The starting design is a 91-residue minibinder that lays its first strand and second helix against the strands of an Ig-like V-type domain from the rat polymeric immunoglobulin receptor. Every structure and outcome here is a model's prediction, not an experimental result.

Target: NDTHVYTKDIGRTVTIECRFKEGNAHSKKSLCKKRGEACEVVIDSTEYVDPSYKDRAILFMKGTSRDIFYVNISHLIPSDAGLYVCQAGEGPSADKNNADLQV

Starting design: DSNELLEAVIELSSLSDKDRKKFIKAMKRYATVVEETPTTVTITVLEKDRTDAFFFFRWFMRRVHGQPPSPDVLDYFDYDDDGNPIEVDFN

The two are predicted to dock like this:
């Protein structure tokens, strides 16, 4: 439940690291951005990318790293700043991490 | 591990069919194409080639939308007389 803080300049690139337990190795992976009480999906492992992140967000995994996925966001703009939630799995057993992006 | 294989799904729905085909053809220089759908391409790429592949994606998207590259992409590649990254074949 720790929040990892990322600080990047406008126009640069961030790679958010998202850890999960091996029990979620084959589960859906997603990154969402908090907007009030809602968390709006930015990108997930089922081919979805939010329109405002299209062309600059990639979700990837390493073949030997079975407990982490990554979201790379490039061409950062001020509106990208905010609190993000990484999630692996769904429901009560989901693994969640917080990321605070400062631009 | 620089020889580790990465897998990524790249969302391409912002591209025309023509530009999507150009992108995928050129991406084969850096990555193996595993699957295509009308709106995505799934690639595998070696860790050592990841930066080339991802920076090419960022360059391509800005160019097709009429925008200059961001400073990090501009500094990363060398460019030919037509403004294309030297290691990219668009033919």
């Amino acid at each position: 439940n720790d929040t990892h803080v990322y600080t990047k300049d406008i126009g640069r690139t961030v790679t958010i690291e998202c850890r999960f337990k091996e029990g979620n190795a084959h589960s859906k992976k997603s990154l969402c951005k908090k907007r009030g009480e809602a968390c709006e999906v930015v990108i997930d492992s089922t081919e979805y990318v939010d329109p405002s992140y299209k062309d600059r967000a990639i979700l990837f995994m390493k073949g030997t790293s079975r407990d982490i996925f990554y979201v790379n966001i490039s061409h950062l703009i001020p509106s990208d700043a905010g609190l993000y939630v990484c999630q692996a799995g769904e429901g009560p057993s989901a693994d969640k991490n917080n990321a605070d992006l400062q631009v | 591990d620089s020889n580790e294989l990465l897998e990524a799904v790249i969302e391409l729905s912002s591209l025309s069919d023509k530009d999507r085909k150009k992108f995928i053809k050129a991406m084969k220089r850096y990555a193996t194409v595993v699957e295509e759908t009308p709106t995505t391409v799934t690639i595998t790429v070696l860790e050592k080639d990841r930066t080339d592949a991802f920076f090419f994606f960022r360059w391509f998207m800005r160019r097709v939308h009429g925008q200059p590259p961001s400073p990090d992409v501009l500094d990363y590649f060398d460019y030919d007389d037509d403004g294309n990254p030297i290691e990219v074949d668009f033919n």

The binder's first strand makes backbone hydrogen bonds with target M61 and G63, while its L6 and A8 rest on target F60. From the second helix, binder F54 and F57 cover target I58, and binder R58 reaches target N72 and S74. Each mutant is built from, and compared with, the current lead, meaning the best design so far.

## Mutant 1: L5Y and F54Y

Problem: Is the L5Y/F54Y mutant predicted to bind more strongly or more weakly than the starting design?

Solution: More weakly. Binder L5 bonds through its backbone to target G63, and binder F54 sits on hydrophobic target I58 and F60. The mutant has no reliable pose. Burying a hydroxyl at position 54 may be costly, but either change could be responsible.

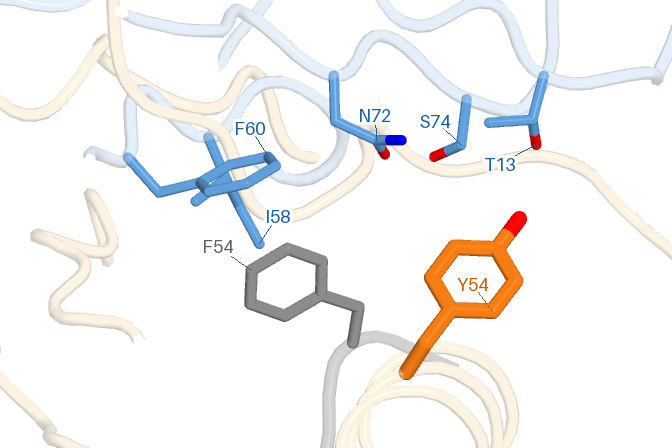
F54Y overlaid on the earlier pose near target I58, F60 and N72, with the old side chain gray, the new one orange and target residues blue. Dashes in these pictures mark polar contacts in a single prediction; some don't hold up in repeat predictions, and the text doesn't count them.

## Mutant 2: E4A and M61Q

Problem: Are E4A and M61Q likely to reinforce the predicted interaction?

Solution: No, they likely undermine it. Binder E4, in a loop, touches target K62 and hydrogen-bonds to target T64, while binder M61 leans on target D55. Alanine removes the carboxylate and glutamine adds polarity, but the mutant's placement is uncertain and their effects cannot be separated.

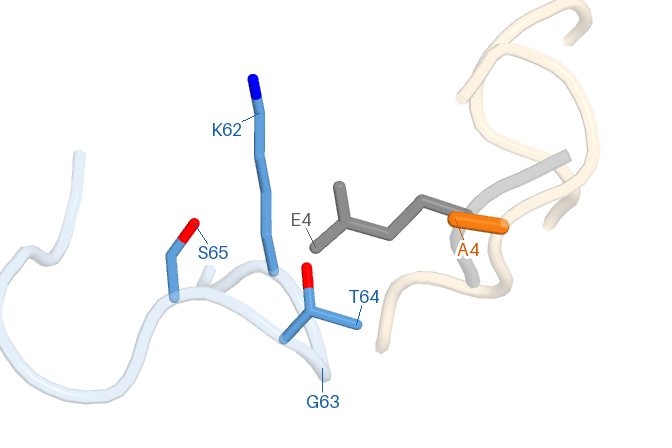
E4A overlaid on the earlier pose near target K62 and T64.

## Mutant 3: F54M and R62T

Problem: What would you anticipate for binding with F54M and R62T?

Solution: A predicted decline. The second helix gives up an aromatic ring over target I58 and F60, and a long side chain against target H75. Either loss might loosen the packing, though no dependable pose confirms it.

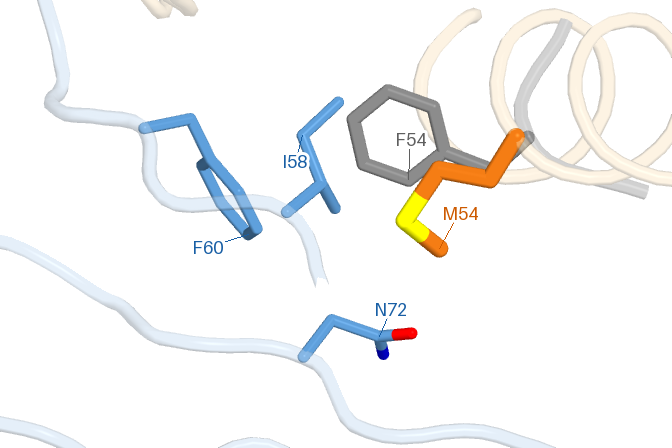
F54M beside target I58, F60 and N72.

## Mutant 4: R62Y and D72A

Problem: Should we expect a stronger or weaker binder from R62Y with D72A?

Solution: Weaker, by prediction. Tyrosine replaces the flexible arginine on target H75, and alanine cannot keep the third helix's side-chain hydrogen bond to target T13. The new contacts are unresolved, so neither change can be singled out.

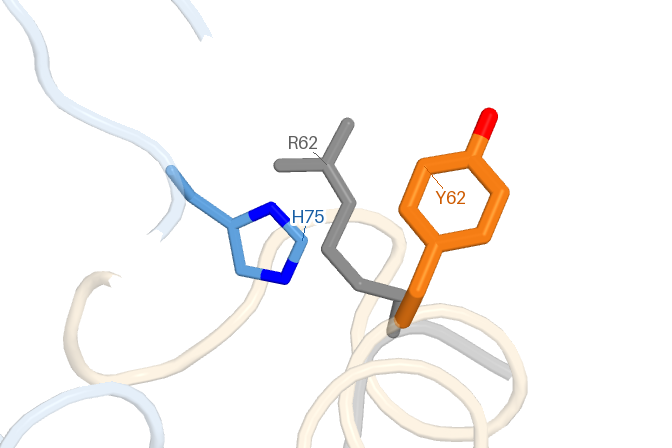
R62Y overlaid on the earlier pose near target H75.

## Mutant 5: E4S

Problem: Is E4S likely to strengthen the modelled interaction?

Solution: No, it likely weakens it, and no clear pose emerges. Like alanine earlier, serine is short and uncharged, which suggests that this loop benefits from glutamate's reach or charge near target K62 and T64.

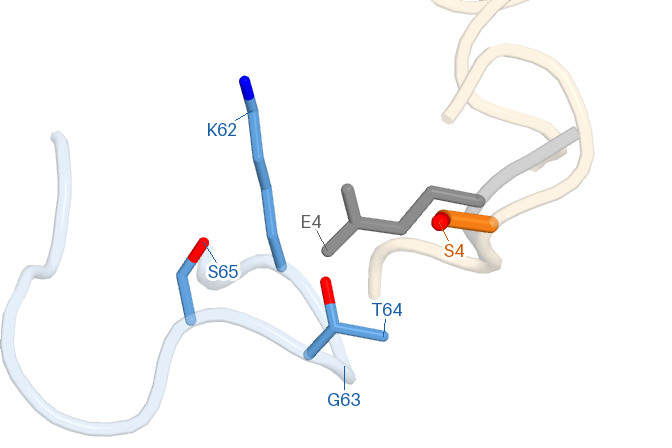
E4S overlaid on the earlier pose near target K62 and T64.

## Mutant 6: F57W and D72Q

Problem: If you tried F57W and D72Q, how would you expect binding to respond?

Solution: With a computed decline. Binder F57 lies against target D55 and I58, where tryptophan may be too bulky. Glutamine lengthens and neutralizes the side chain that bonds to target T13. Without a trustworthy pose, both explanations remain guesses.

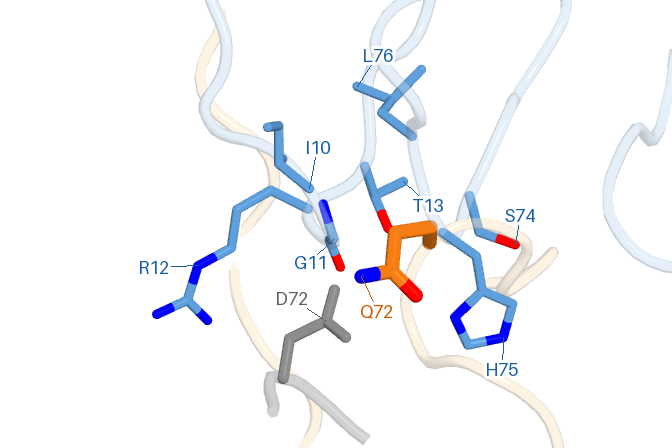
D72Q overlaid on the earlier pose near target R12, T13 and H75.

## Mutant 7: L6V and E47Y

Problem: Is L6V/E47Y a stronger or weaker predicted binder than the current lead, still the starting design?

Solution: Stronger, and both changes carry forward. On the first strand, the shorter valine keeps target F60 but lets go of target K62. On the second helix, tyrosine settles against that lysine, which glutamate only grazed, perhaps because a ring suits its hydrocarbon stem. Binder P71 and D72 also pick up target G11 and R12, respectively.

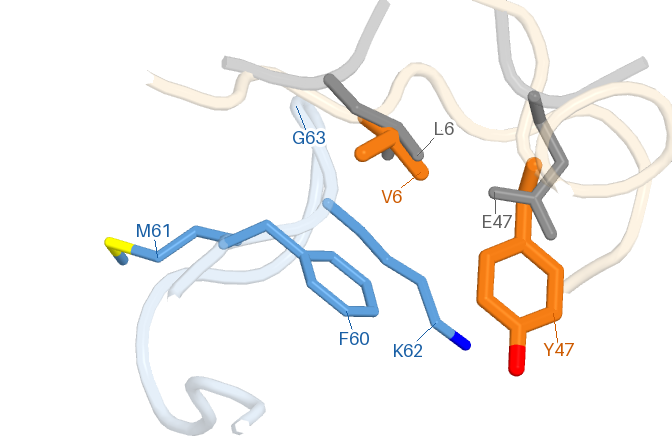
L6V and E47Y beside target F60 and K62.

## Mutant 8: E4S and L5Q

Problem: Are E4S and L5Q likely to reinforce the interaction?

Solution: No, they are predicted to undermine it badly. In the current lead, binder E4 forms a salt bridge with target K62 and a hydrogen bond with target T64. Serine cannot supply that charge. Glutamine could in principle keep binder L5's backbone bond to target G63, but the mutant cannot be placed reliably.

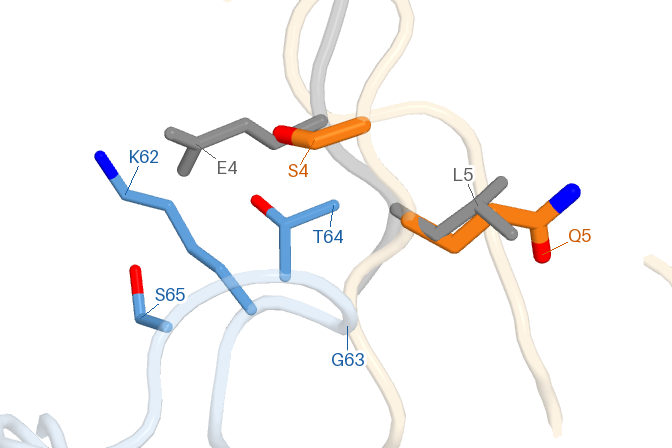
E4S and L5Q overlaid on the earlier pose near target K62, G63 and T64.

## Mutant 9: Y47E

Problem: What would you anticipate from Y47E alone?

Solution: A steep decline in predicted binding. The ring against target K62 is gone, and no convincing pose remains. With valine at binder position 6, tyrosine appears to matter a great deal.

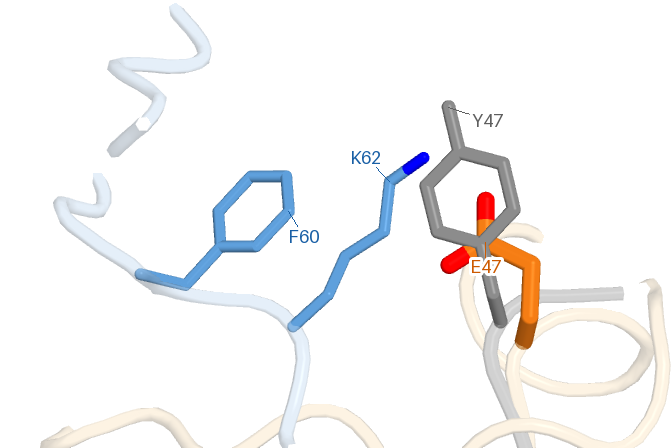
Y47E overlaid on the earlier pose near target F60 and K62.

## Mutant 10: R58S

Problem: Is the R58S mutant expected to bind more strongly or more weakly than the current lead?

Solution: Far more strongly in the prediction, and it becomes the current lead. Arginine on the second helix hydrogen-bonds to target N72 and lies against target S74, whereas serine hydrogen-bonds to that S74. Binder A8, I10 and F54 gain packing on target F60, I58 and N72, respectively, although binder E4 loses target T64. The smaller side chain plausibly lets the surfaces sit closer.

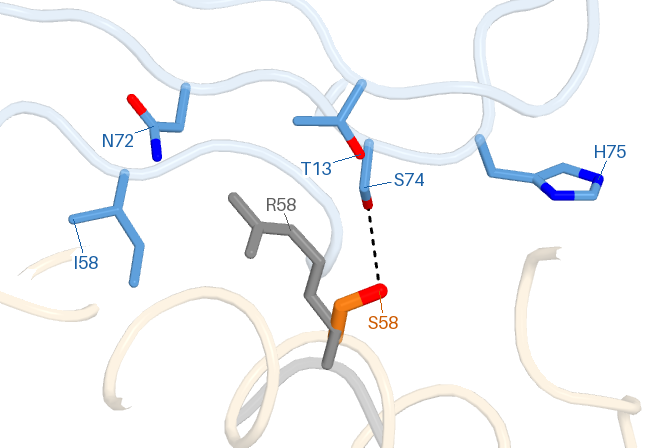
R58S beside target N72 and S74.

## Mutant 11: D1Q

Problem: Is D1Q likely to tighten the modelled interaction?

Solution: No, it likely leaves it as is. Neither residue makes lasting contact with the target from this end of the binder, and the change is not kept.

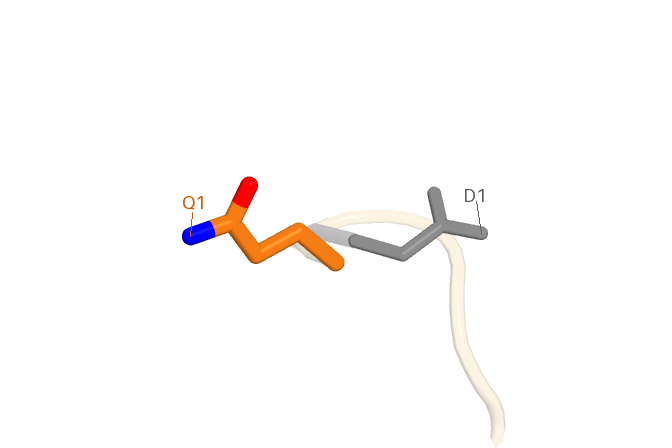
D1Q, with no target residue close enough to draw.

## Mutant 12: T40S and Y47E

Problem: What outcome would you expect from T40S together with Y47E?

Solution: A large drop in computed binding. On the binder's third strand, serine trades packing on target E47 for a hydrogen bond. Binder position 47 leaves target Y70, where its tyrosine now rests, for a salt bridge with target K62. Binder F55 loses target T13, and new salt bridges from binder D72 and D75 to target R12 do not rescue the mutant.

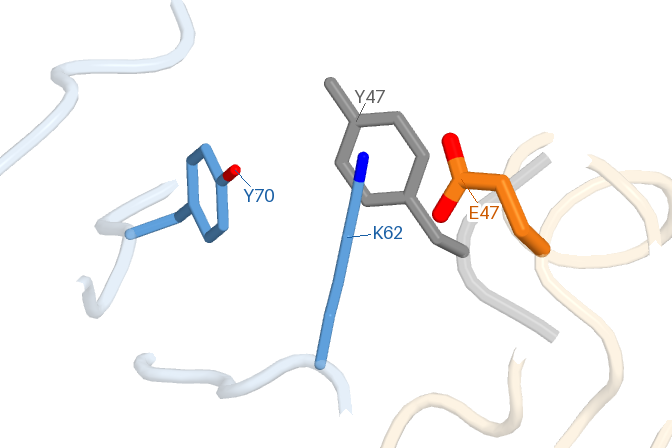
Y47E beside target K62 and Y70.

## Mutant 13: T40S

Problem: Does T40S alone make a stronger or weaker predicted binder?

Solution: Neither, it is about on par with the current lead, which stays. Packing on target E47 again becomes a hydrogen bond, and binder D75 pairs with target R12. Either small hydroxyl side chain seems acceptable here.

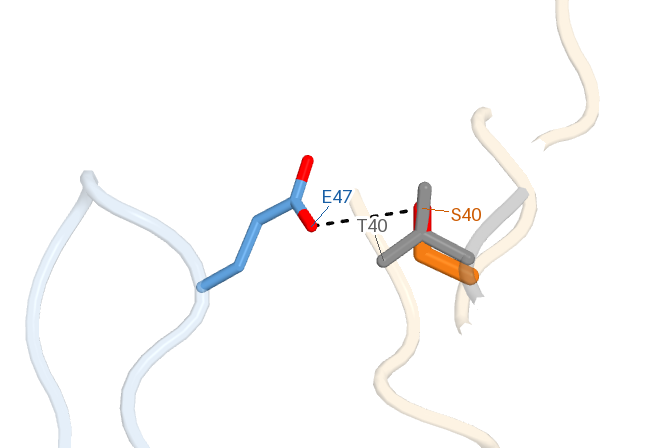
T40S beside target E47.

## Mutant 14: Y47E

Problem: With binder S58 in place, is Y47E likely to reinforce the interaction?

Solution: No, it is predicted to undermine it severely, enough to account for mutant 12. Glutamate pairs with target K62 but abandons target Y70. Binder A8 and I10 lose target F60 and I58, and binder S58 shifts its hydrogen bond from target S74 to H75. A salt bridge apparently cannot replace the lost packing.

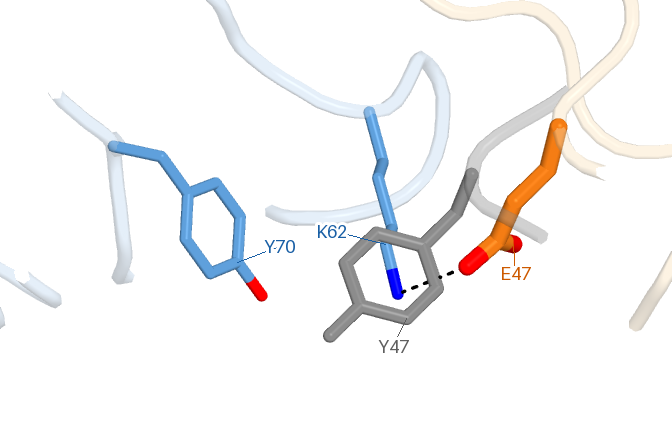
Y47E beside target K62 and Y70.

## Mutant 15: V6L and Y47E

Problem: If you combined V6L with Y47E, what would you anticipate?

Solution: An improvement in predicted binding, and both changes are kept. Where valine touches only target F60, leucine also reaches target M61, K62 and Y70. Binder E47 forms a salt bridge with target K62 while touching and hydrogen-bonding to target Y70. Binder V9, V45 and R50 gain packing on target T46, F60 and Y70, respectively, although binder L5 loses its backbone bond.

Only leucine separates this from mutant 14, so it probably supplies packing that glutamate needs nearby. Context matters, too: with binder R58, the V6/Y47 pair ranks above L6/E47, and with S58 the order reverses.

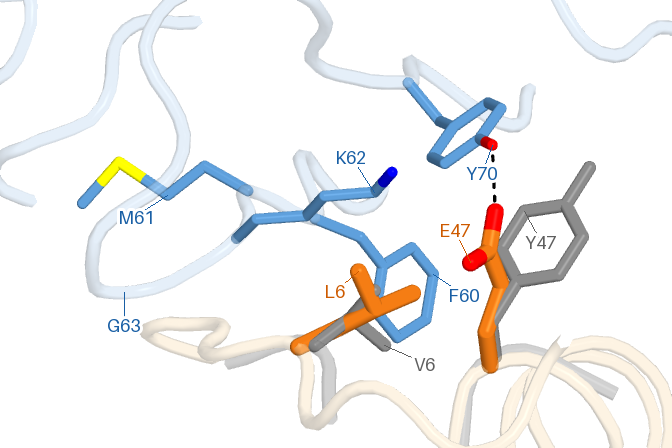
V6L and Y47E beside target F60, M61, K62 and Y70.

## Mutant 16: V45Y and M61R

Problem: Is V45Y/M61R expected to be a stronger or weaker binder than the current lead?

Solution: Far weaker, by prediction, so neither change is kept. Binder V45, on the third strand, touches target F60, where tyrosine may crowd the interface. Binder M61 rests on target D55, which might attract arginine, but no credible pose shows such a pairing or reveals which change hurts.

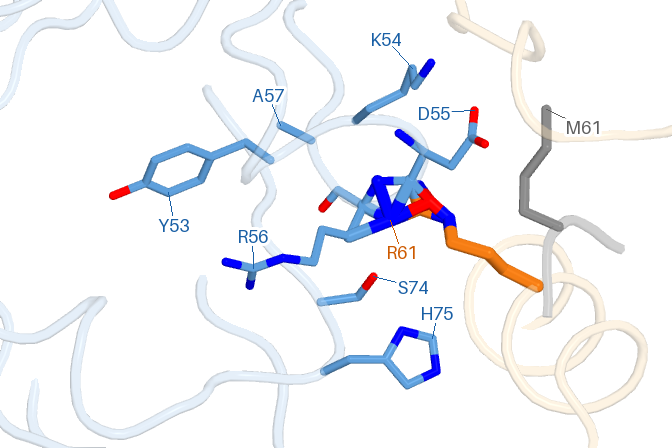
M61R beside target K54, D55 and R56.

## What this target wants

The best design is mutant 15: DSNELLEAVIELSSLSDKDRKKFIKAMKRYATVVEETPTTVTITVLEKDRTDAFFFFSWFMRRVHGQPPSPDVLDYFDYDDDGNPIEVDFN

It ranks far above the start in predicted binding, yet differs from it only by R58S.

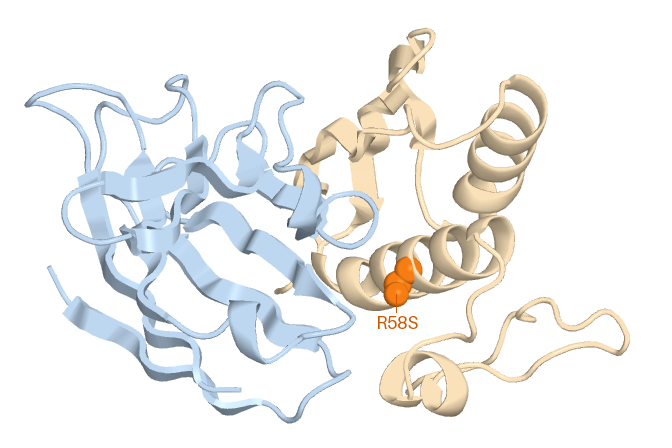
The final complex, with the target pale blue, the binder pale orange and the R58S side chain as orange spheres.

The predictions favor hydrophobic cover over target I58 and F60, supplied by binder L6, A8, I10, V45, F54 and F57, alongside a backbone bond from binder E7 to target M61. At binder position 58, they prefer a small serine bonded to target S74 over arginine. Binder positions 6 and 47 are best chosen together: alongside S58, leucine with glutamate does best against target K62 and Y70, followed by valine with tyrosine.

Around that core, the favored design keeps polar partners: binder E4 for target K62, binder E11 for target K54, binder R62 for target H75 and binder D72 for target T13. Binder positions 1 and 40 tolerate the changes tried. The predictions argue against shortening binder E4 or pairing V6 with E47. Larger side chains at binder positions 45, 54, 57 and 61 also look risky, though each appears only alongside another change.